Reviewing a nanobody against Snaclec A13

The target is Snaclec A13 from Macrovipera lebetinus, or possibly one domain of it: DQDCLPGWSFYEGHCYKVFNVKKTWEDAEKFCQKQSNGKHLATIEWLGKANFVAELVTLMKLETHVWIGLRVEDKRQQCSSHWTDGSAVSYENVVHNTKCFGLDQKTGYRTWVALRCELAYHFICMSRVPR

The starting binder is a 126-residue nanobody: QVQLQESGGGLVQPGSSLRLSCAASGFNLEESAMHWVRQAPGKGPEWVSIIIDKRGLTNYATSVKGRFSISRDNPSKTLYLQMNSLRPEDSAVYYCARAEQEGNRISLPFEPGAYRGQGTQVTVSS

A model of the two together, with the target as the first chain:
Amino acid sequence: DQDCLPGWSFYEGHCYKVFNVKKTWEDAEKFCQKQSNGKHLATIEWLGKANFVAELVTLMKLETHVWIGLRVEDKRQQCSSHWTDGSAVSYENVVHNTKCFGLDQKTGYRTWVALRCELAYHFICMSRVPR
Amino acid sequence: QVQLQESGGGLVQPGSSLRLSCAASGFNLEESAMHWVRQAPGKGPEWVSIIIDKRGLTNYATSVKGRFSISRDNPSKTLYLQMNSLRPEDSAVYYCARAEQEGNRISLPFEPGAYRGQGTQVTVSS
């Protein structure tokens, strides 16, 4: 049970930080990857972590949804994103077939919302505890 | 009335595969967000996978990504979880859960009443 870096909060072997800047989902993920000991947008697999994250985000008094590390894609869309003549579907069309998840501000960050990945929101990173 | 019935579990050795089924009735499976969750003895529920949207968009917990695959067959109203390369830490009772949805809001699978079936036991032991 090691200390997290200043500004990061410990929960069950990892450190978490909410960032008070807005980024698209992909830019937020890249930002998290560049942080010292940061690795990804935070994932939520357990009730205890869901509660911890909701409380952590609530303390920031943000008025918007908050990105988390969940993105869903239609893998069949890659195969079906060609026209009948074999041409590729444009990048813009491919992006519209992807959904990214945030924590829903309206439920106190205790449910997920599926949102367009190009929207800019605050976000929460997770990382390993520093050595 | 919403009904979910899980099946397909069993006792297998590490490295084995199983396919779990979740028979769904009382709602439109194709339009619903569905989770798989699992619960080992003495632990709280762990989210495993989600499928949403008519397009069947999916993702997985990091502990199972690359090994498990969620899918559904809308005509038979059945949700599946294909589990490959099973490990002892995958041993648990597995439940399917229907997410409550309001617009783009999707409930977490940890809320009371998220599980309606009895679950199916998967035990991975040598």

Every structure and binding outcome here comes from computation, and none has been measured. Residues are numbered sequentially along each chain, not by an antibody scheme.

The site centres on target strands carrying the hydrophobic Leu70, Val72, Phe101 and Trp112. The binder's CDR2 lies over target Leu70 to Asp74 and reaches Lys99, while CDR3 pairs backbone to backbone with target Trp112 and Ala114. To one side, target Glu45 to Ala50 meets the framework and the far end of CDR3. Each mutant is built on the best design so far, the incumbent, and compared with it.

H35Y/F110I pairs a CDR1 swap with one in CDR3, and the modelled interaction gets much weaker. Binder His35 rests against target Trp112, whereas tyrosine finds no lasting partner. Binder Phe110 spreads over target Glu45, Trp46, Leu47 and Ala50, but the smaller isoleucine reaches only Leu47. Binder Asn104 also loses its hydrogen bonds to target Ala114. Removing a broad aromatic face is a plausible cost, though the swaps cannot be separated. The start remains the incumbent.

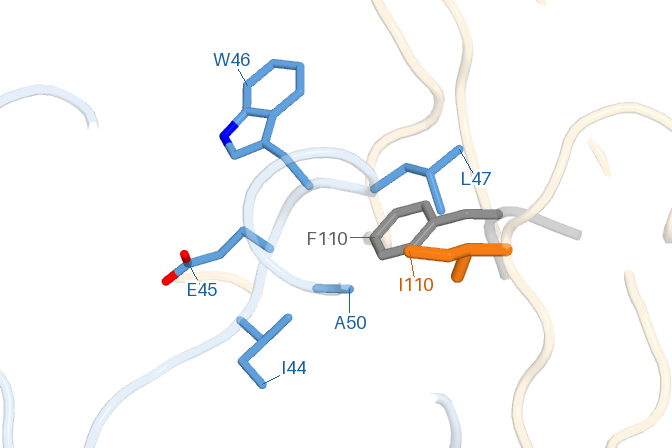
F110I beside target Glu45, Trp46, Leu47 and Ala50, with the old side chain gray, the new one orange and the target's residues blue. The close-ups each come from a single predicted structure, whose polar contacts are dashed; some don't hold up in repeat predictions, and the text doesn't count them.

With T58I, in CDR2, the modelled interaction gets stronger. Threonine only grazes target Arg71 to Glu73. Isoleucine settles against target Lys75 and Gln78, and its backbone hydrogen-bonds to Gln78 and to the backbone of Glu73. Next door, binder Leu57 gains contact with target Asn97, and binder Asn59 with target Val72. The larger, nonpolar side chain probably suits the hydrocarbon stems of lysine and glutamine, helping to seat this stretch of CDR2. This mutant becomes the incumbent.

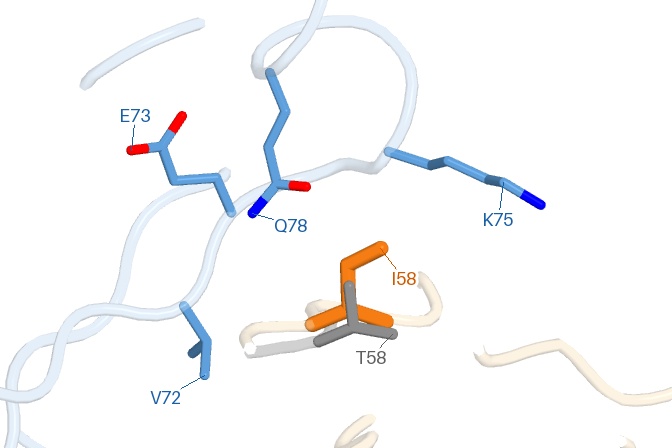
T58I with target Val72, Glu73, Lys75 and Gln78.

I58T/N104D changes CDR2 and CDR3 together and makes the modelled interaction much weaker. Binder Thr58 keeps the backbone bond to target Glu73 but lets go of Lys75 and Gln78. Binder Asp104 likewise keeps its backbone pairing with target Ala114, yet loses the side-chain hydrogen bond to that residue and the contact with Val113. Asparagine can donate a hydrogen bond to a backbone carbonyl and charged aspartate cannot, so both swaps may contribute. Neither is kept.

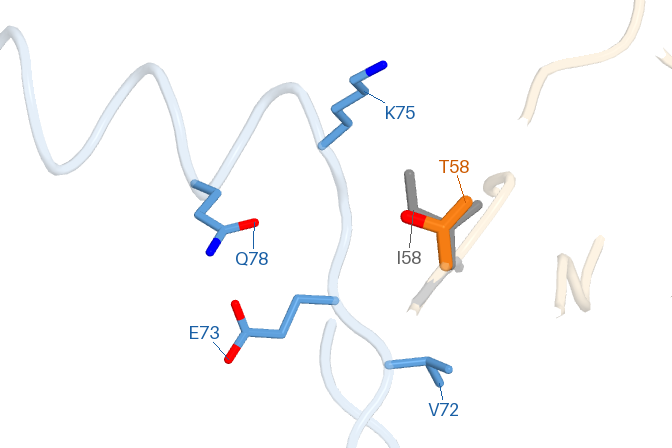
I58T with target Val72, Glu73, Lys75 and Gln78.

The CDR3 swap I106Y leaves the modelled interaction essentially unchanged. Like isoleucine, tyrosine lies against target Phe101 and pairs with the backbone of Trp112, and it also reaches Ala114. Meanwhile binder His35, Trp47 and Ile50 lose contact with target Trp112. Gains and losses appear to cancel, and the incumbent stays.

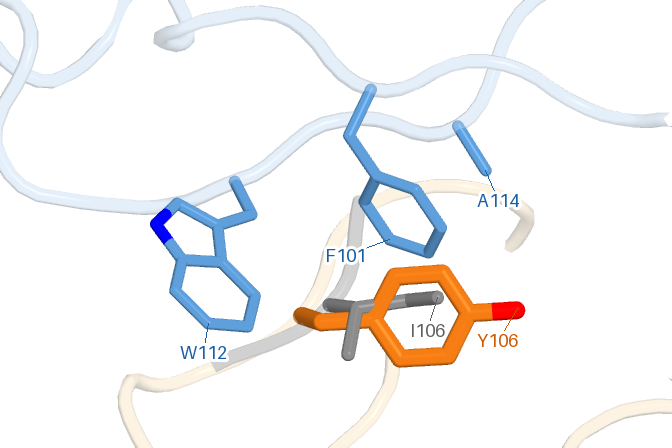
I106Y among target Phe101, Trp112 and Ala114.

For R55K/E111S, the modelled interaction holds about level. In CDR2, lysine preserves arginine's hydrogen bond to the backbone of target His96 without the close approach to the like-charged Lys99, which now forms a salt bridge with binder Asp53. In CDR3, Glu111 only brushes target Arg110, and serine has no stable partner. The apparently tidier charge arrangement brings no net benefit, so the mutant is set aside.

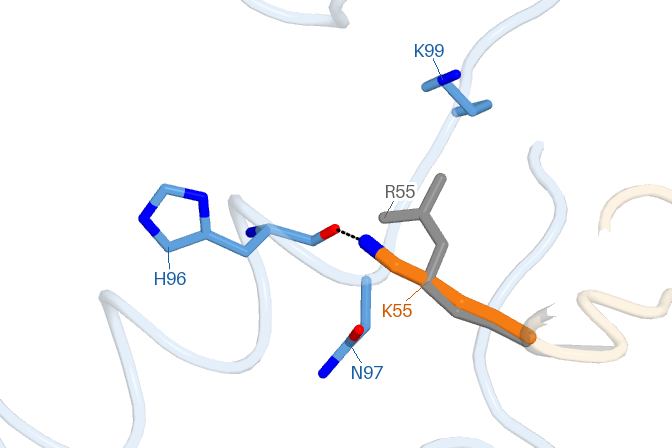
R55K near target His96, Asn97 and Lys99.

Combining two CDR3 swaps as I106Y/E111S makes the modelled interaction slightly stronger. Binder Tyr106 again adds target Ala114 to its contacts, while binder Ser111 merely skims target Leu47. Between them, binder Leu108 picks up target Thr111 and binder Pro109 meets target Trp112, although binder Trp47 and Ile50 leave that ring. Tyrosine alone made no clear difference, so serine may help indirectly by letting the loop settle around it. Both swaps pass into the new incumbent.

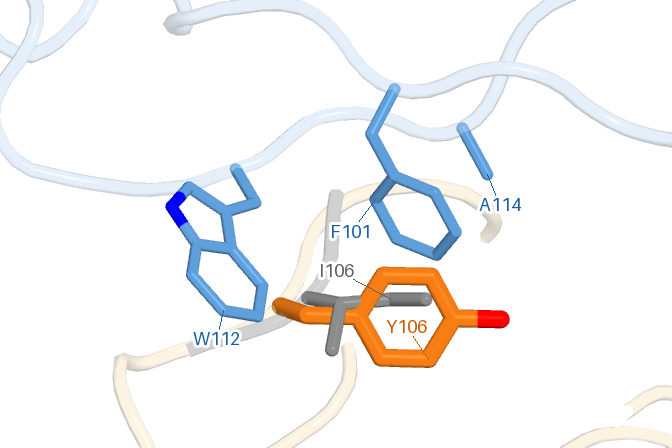
I106Y with target Phe101, Trp112 and Ala114.

After R105V, in CDR3, the modelled interaction is about the same. Arginine forms a salt bridge with target Asp104 but also sits close to the positive target Lys106. Valine gives up attraction and repulsion alike, and instead nestles against target Asp104, Thr111 and Val113. On this patch of mixed charge, a small hydrophobe seems a fair trade for the salt bridge. The incumbent keeps Arg105.

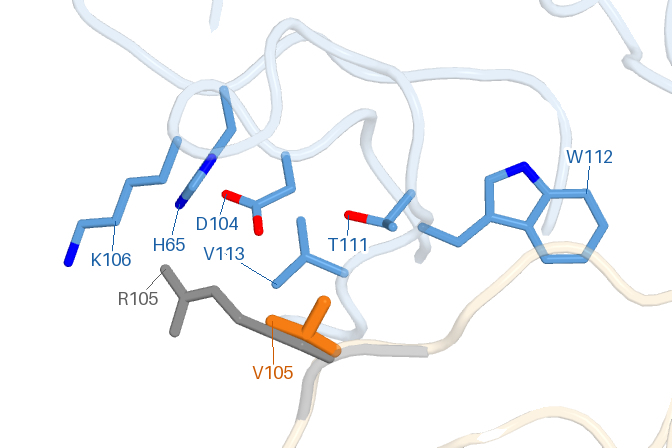
R105V amid target Asp104, Lys106, Thr111 and Val113.

Y106I restores the original residue at this CDR3 position, and the modelled interaction gets weaker. Isoleucine retains target Phe101 and the backbone bond to Trp112 but no longer reaches Ala114. Binder Leu108 loses target Thr111 and binder Pro109 loses target Trp112, and new contacts from binder Ile50 and Ile52 evidently do not compensate. This isolates a contribution from tyrosine when binder Ser111 is present, and Tyr106 stays.

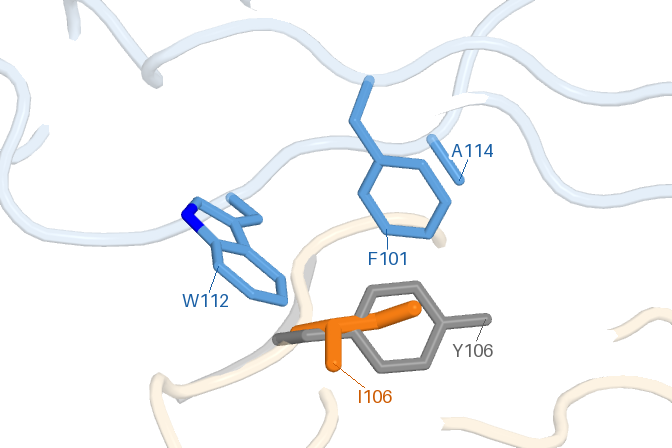
Y106I beside target Phe101, Trp112 and Ala114.

Under I58T/Y106I, the modelled interaction becomes much weaker. The CDR3 losses of the previous mutant recur, and binder Thr58 also drops the contact with target Lys75 while holding the backbone bond to Glu73. The fall is larger than for Y106I alone, which suggests that the side chain of binder Ile58 matters beyond that backbone bond. The incumbent is unchanged.

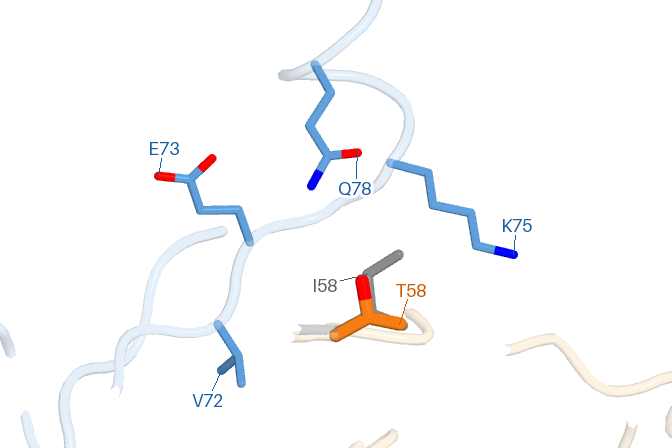
I58T alongside target Val72, Glu73, Lys75 and Gln78.

N59Q lengthens a CDR2 amide by one carbon and makes no appreciable difference to the modelled interaction. Glutamine keeps the hydrogen bond to the backbone of target Arg71 and the contacts with Arg71 and Val72, and adds Leu70. Binder Leu57 slips off target Lys99. Either amide seems able to do the job, and Asn59 is retained.

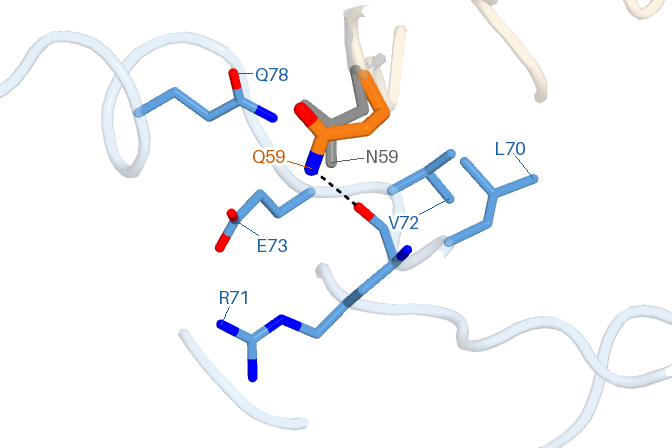
N59Q with target Leu70, Arg71, Val72, Glu73 and Gln78.

The CDR3 mutant R105E/L108F gives a weaker modelled interaction. Glutamate inverts the charge pattern, forming a salt bridge with target Lys106 while approaching the negative target Asp104. Phenylalanine stays on target Trp112, adds a backbone bond there, and exchanges Thr111 for Phe101. Nearby, binder Asn104 loses its hydrogen bonds to target Ala114. That disturbance may outweigh the new contacts, but it cannot be assigned to either swap, and both are dropped.

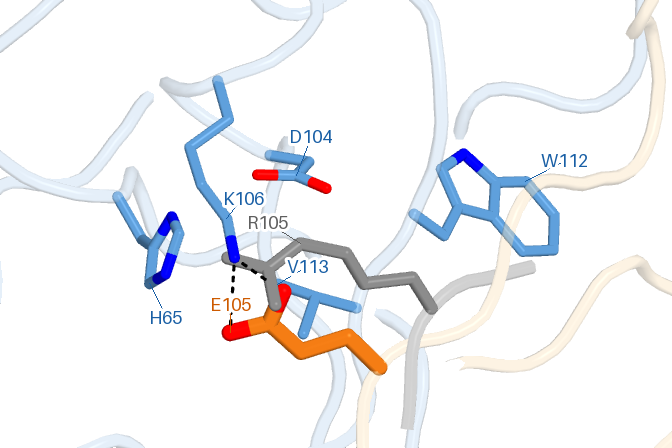
R105E near target Asp104, Lys106, Trp112 and Val113.

With I52F/N104M, spanning CDR2 and CDR3, the modelled interaction gets far weaker. Binder Ile52 touches target Val72, and phenylalanine extends this to Lys99 and Phe101, yet binder Ile58 comes away from target Glu73 and Lys75. Binder Met104 keeps the backbone pairing with target Ala114 but lacks asparagine's side-chain bond. Either a displaced CDR2 or the missing bond could be responsible. The incumbent stands.

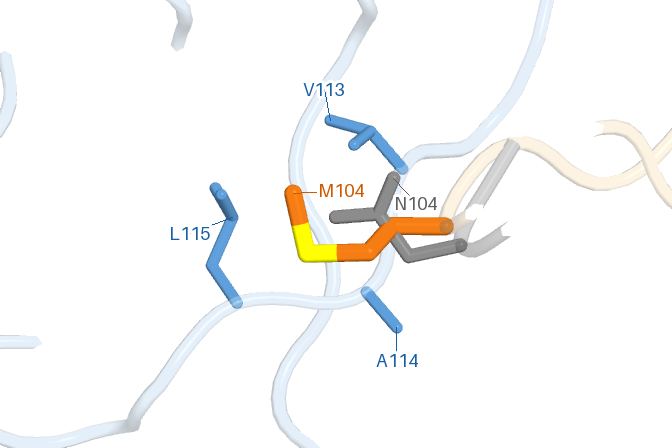
N104M beside target Val113, Ala114 and Leu115.

R55K, now on its own, makes the modelled interaction slightly stronger. The CDR2 lysine holds the hydrogen bond to the backbone of target His96, adds one to Asn97, and no longer crowds the positive Lys99. Since the charge is the same, its placement probably explains the gain. The effect is small and was not evident when this swap came with E111S in an earlier design. Lys55 joins the incumbent.

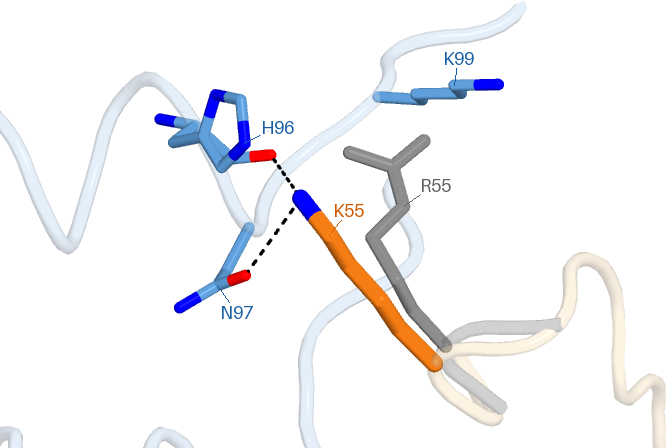
R55K with target His96, Asn97 and Lys99.

N59Y puts an aromatic ring into CDR2, and the modelled interaction gets much weaker. Asparagine fits against target Leu70, Arg71 and Val72 and hydrogen-bonds to the Arg71 backbone. The mutant cannot be placed on the target reliably, so there are no new contacts to interpret. Given that glutamine was tolerated, tyrosine may be too bulky or unable to stand in for the amide. Asn59 stays.

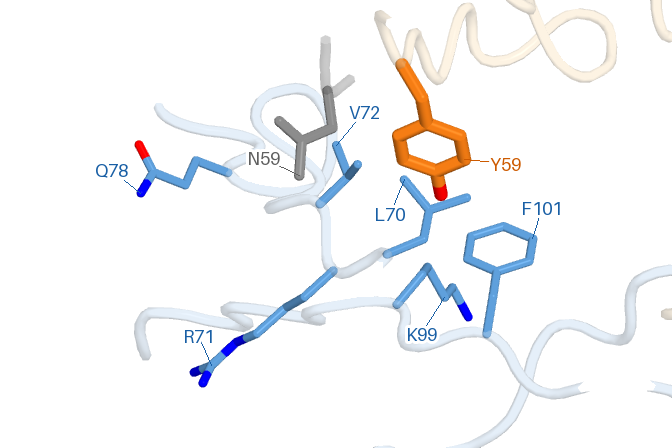
N59Y with target Leu70, Arg71, Val72, Gln78, Lys99 and Phe101.

The modelled interaction gets weaker with L108S, in CDR3. Leucine lies across target Arg110, Thr111 and Trp112, whereas serine hardly reaches the first two and leaves the tryptophan. Binder Phe110 also loses target Ala50, and binder Lys55 its bond to target Asn97. A short polar side chain is probably poor cover for this surface, and the incumbent keeps Leu108.

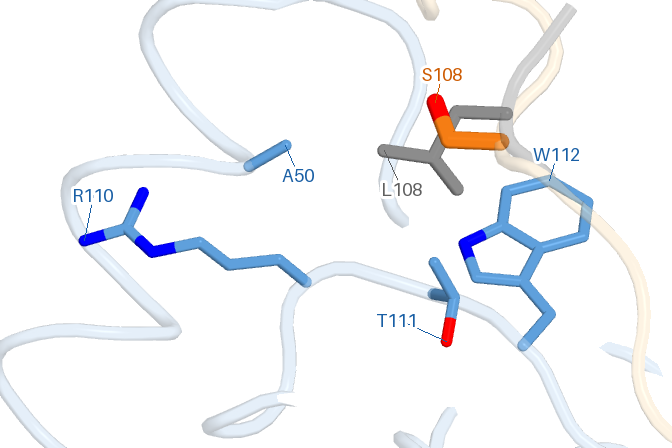
L108S near target Ala50, Arg110, Thr111 and Trp112.

N104M, made alone in CDR3, leaves the modelled interaction much weaker. The backbone pairing with target Ala114 survives, but methionine cannot supply asparagine's side-chain hydrogen bond. Farther off, binder Glu46 loses target Trp46, and binder Trp47 its backbone bond to target Glu45. This swap therefore suffices for a large loss without I52F, and the amide may help position the binder as a whole. Asn104 is kept.

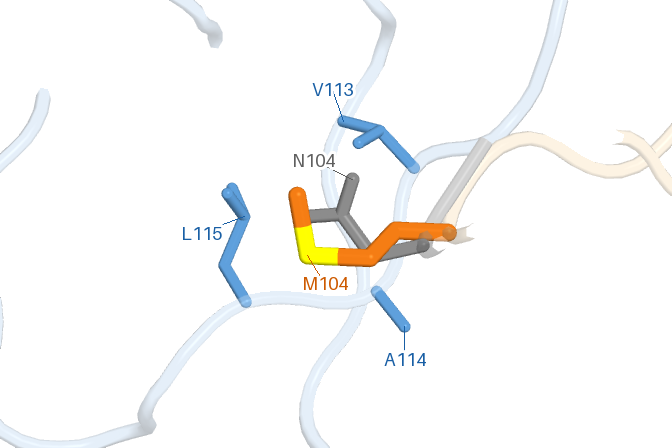
N104M with target Val113, Ala114 and Leu115.

The best design overall carries R55K/T58I/I106Y/E111S. Its modelled interaction is much stronger than that of the start, and its interface is predicted with confidence.

Its sequence is: QVQLQESGGGLVQPGSSLRLSCAASGFNLEESAMHWVRQAPGKGPEWVSIIIDKKGLINYATSVKGRFSISRDNPSKTLYLQMNSLRPEDSAVYYCARAEQEGNRYSLPFSPGAYRGQGTQVTVSS

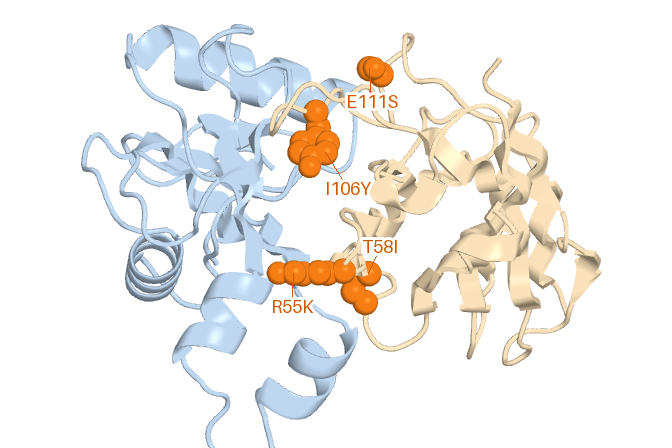
The whole final complex, with the target pale blue, the binder pale orange and the side chains that differ from the start as orange spheres.

The predictions favor a binder that hydrogen-bonds to the target's backbone at Glu45, Arg71, Glu73, Trp112 and Ala114 and covers the nonpolar surface nearby. In CDR2, that means isoleucine at 58 against target Lys75 and Gln78, and an amide, asparagine or glutamine, at 59. Lysine at 55 has at most a slight edge over arginine.

In CDR3, they favor asparagine at 104 for its side-chain bond to target Ala114, tyrosine at 106 when serine occupies 111, and leucine at 108 over target Trp112. Binder Phe110 makes broad contact and looks worth keeping, although it was never changed alone. Binder position 105 is more forgiving and accepts arginine or valine.

The swaps predicted to cost binding are threonine at binder position 58, tyrosine at 59, methionine at 104 and serine at 108, along with a return to isoleucine at 106 once Ser111 is in place. H35Y, I52F, N104D, R105E, L108F and F110I appear only in losing pairs and remain suspect. Extra contacts from a larger side chain seem to be worth little when the existing hydrogen bonds to the target's backbone are lost.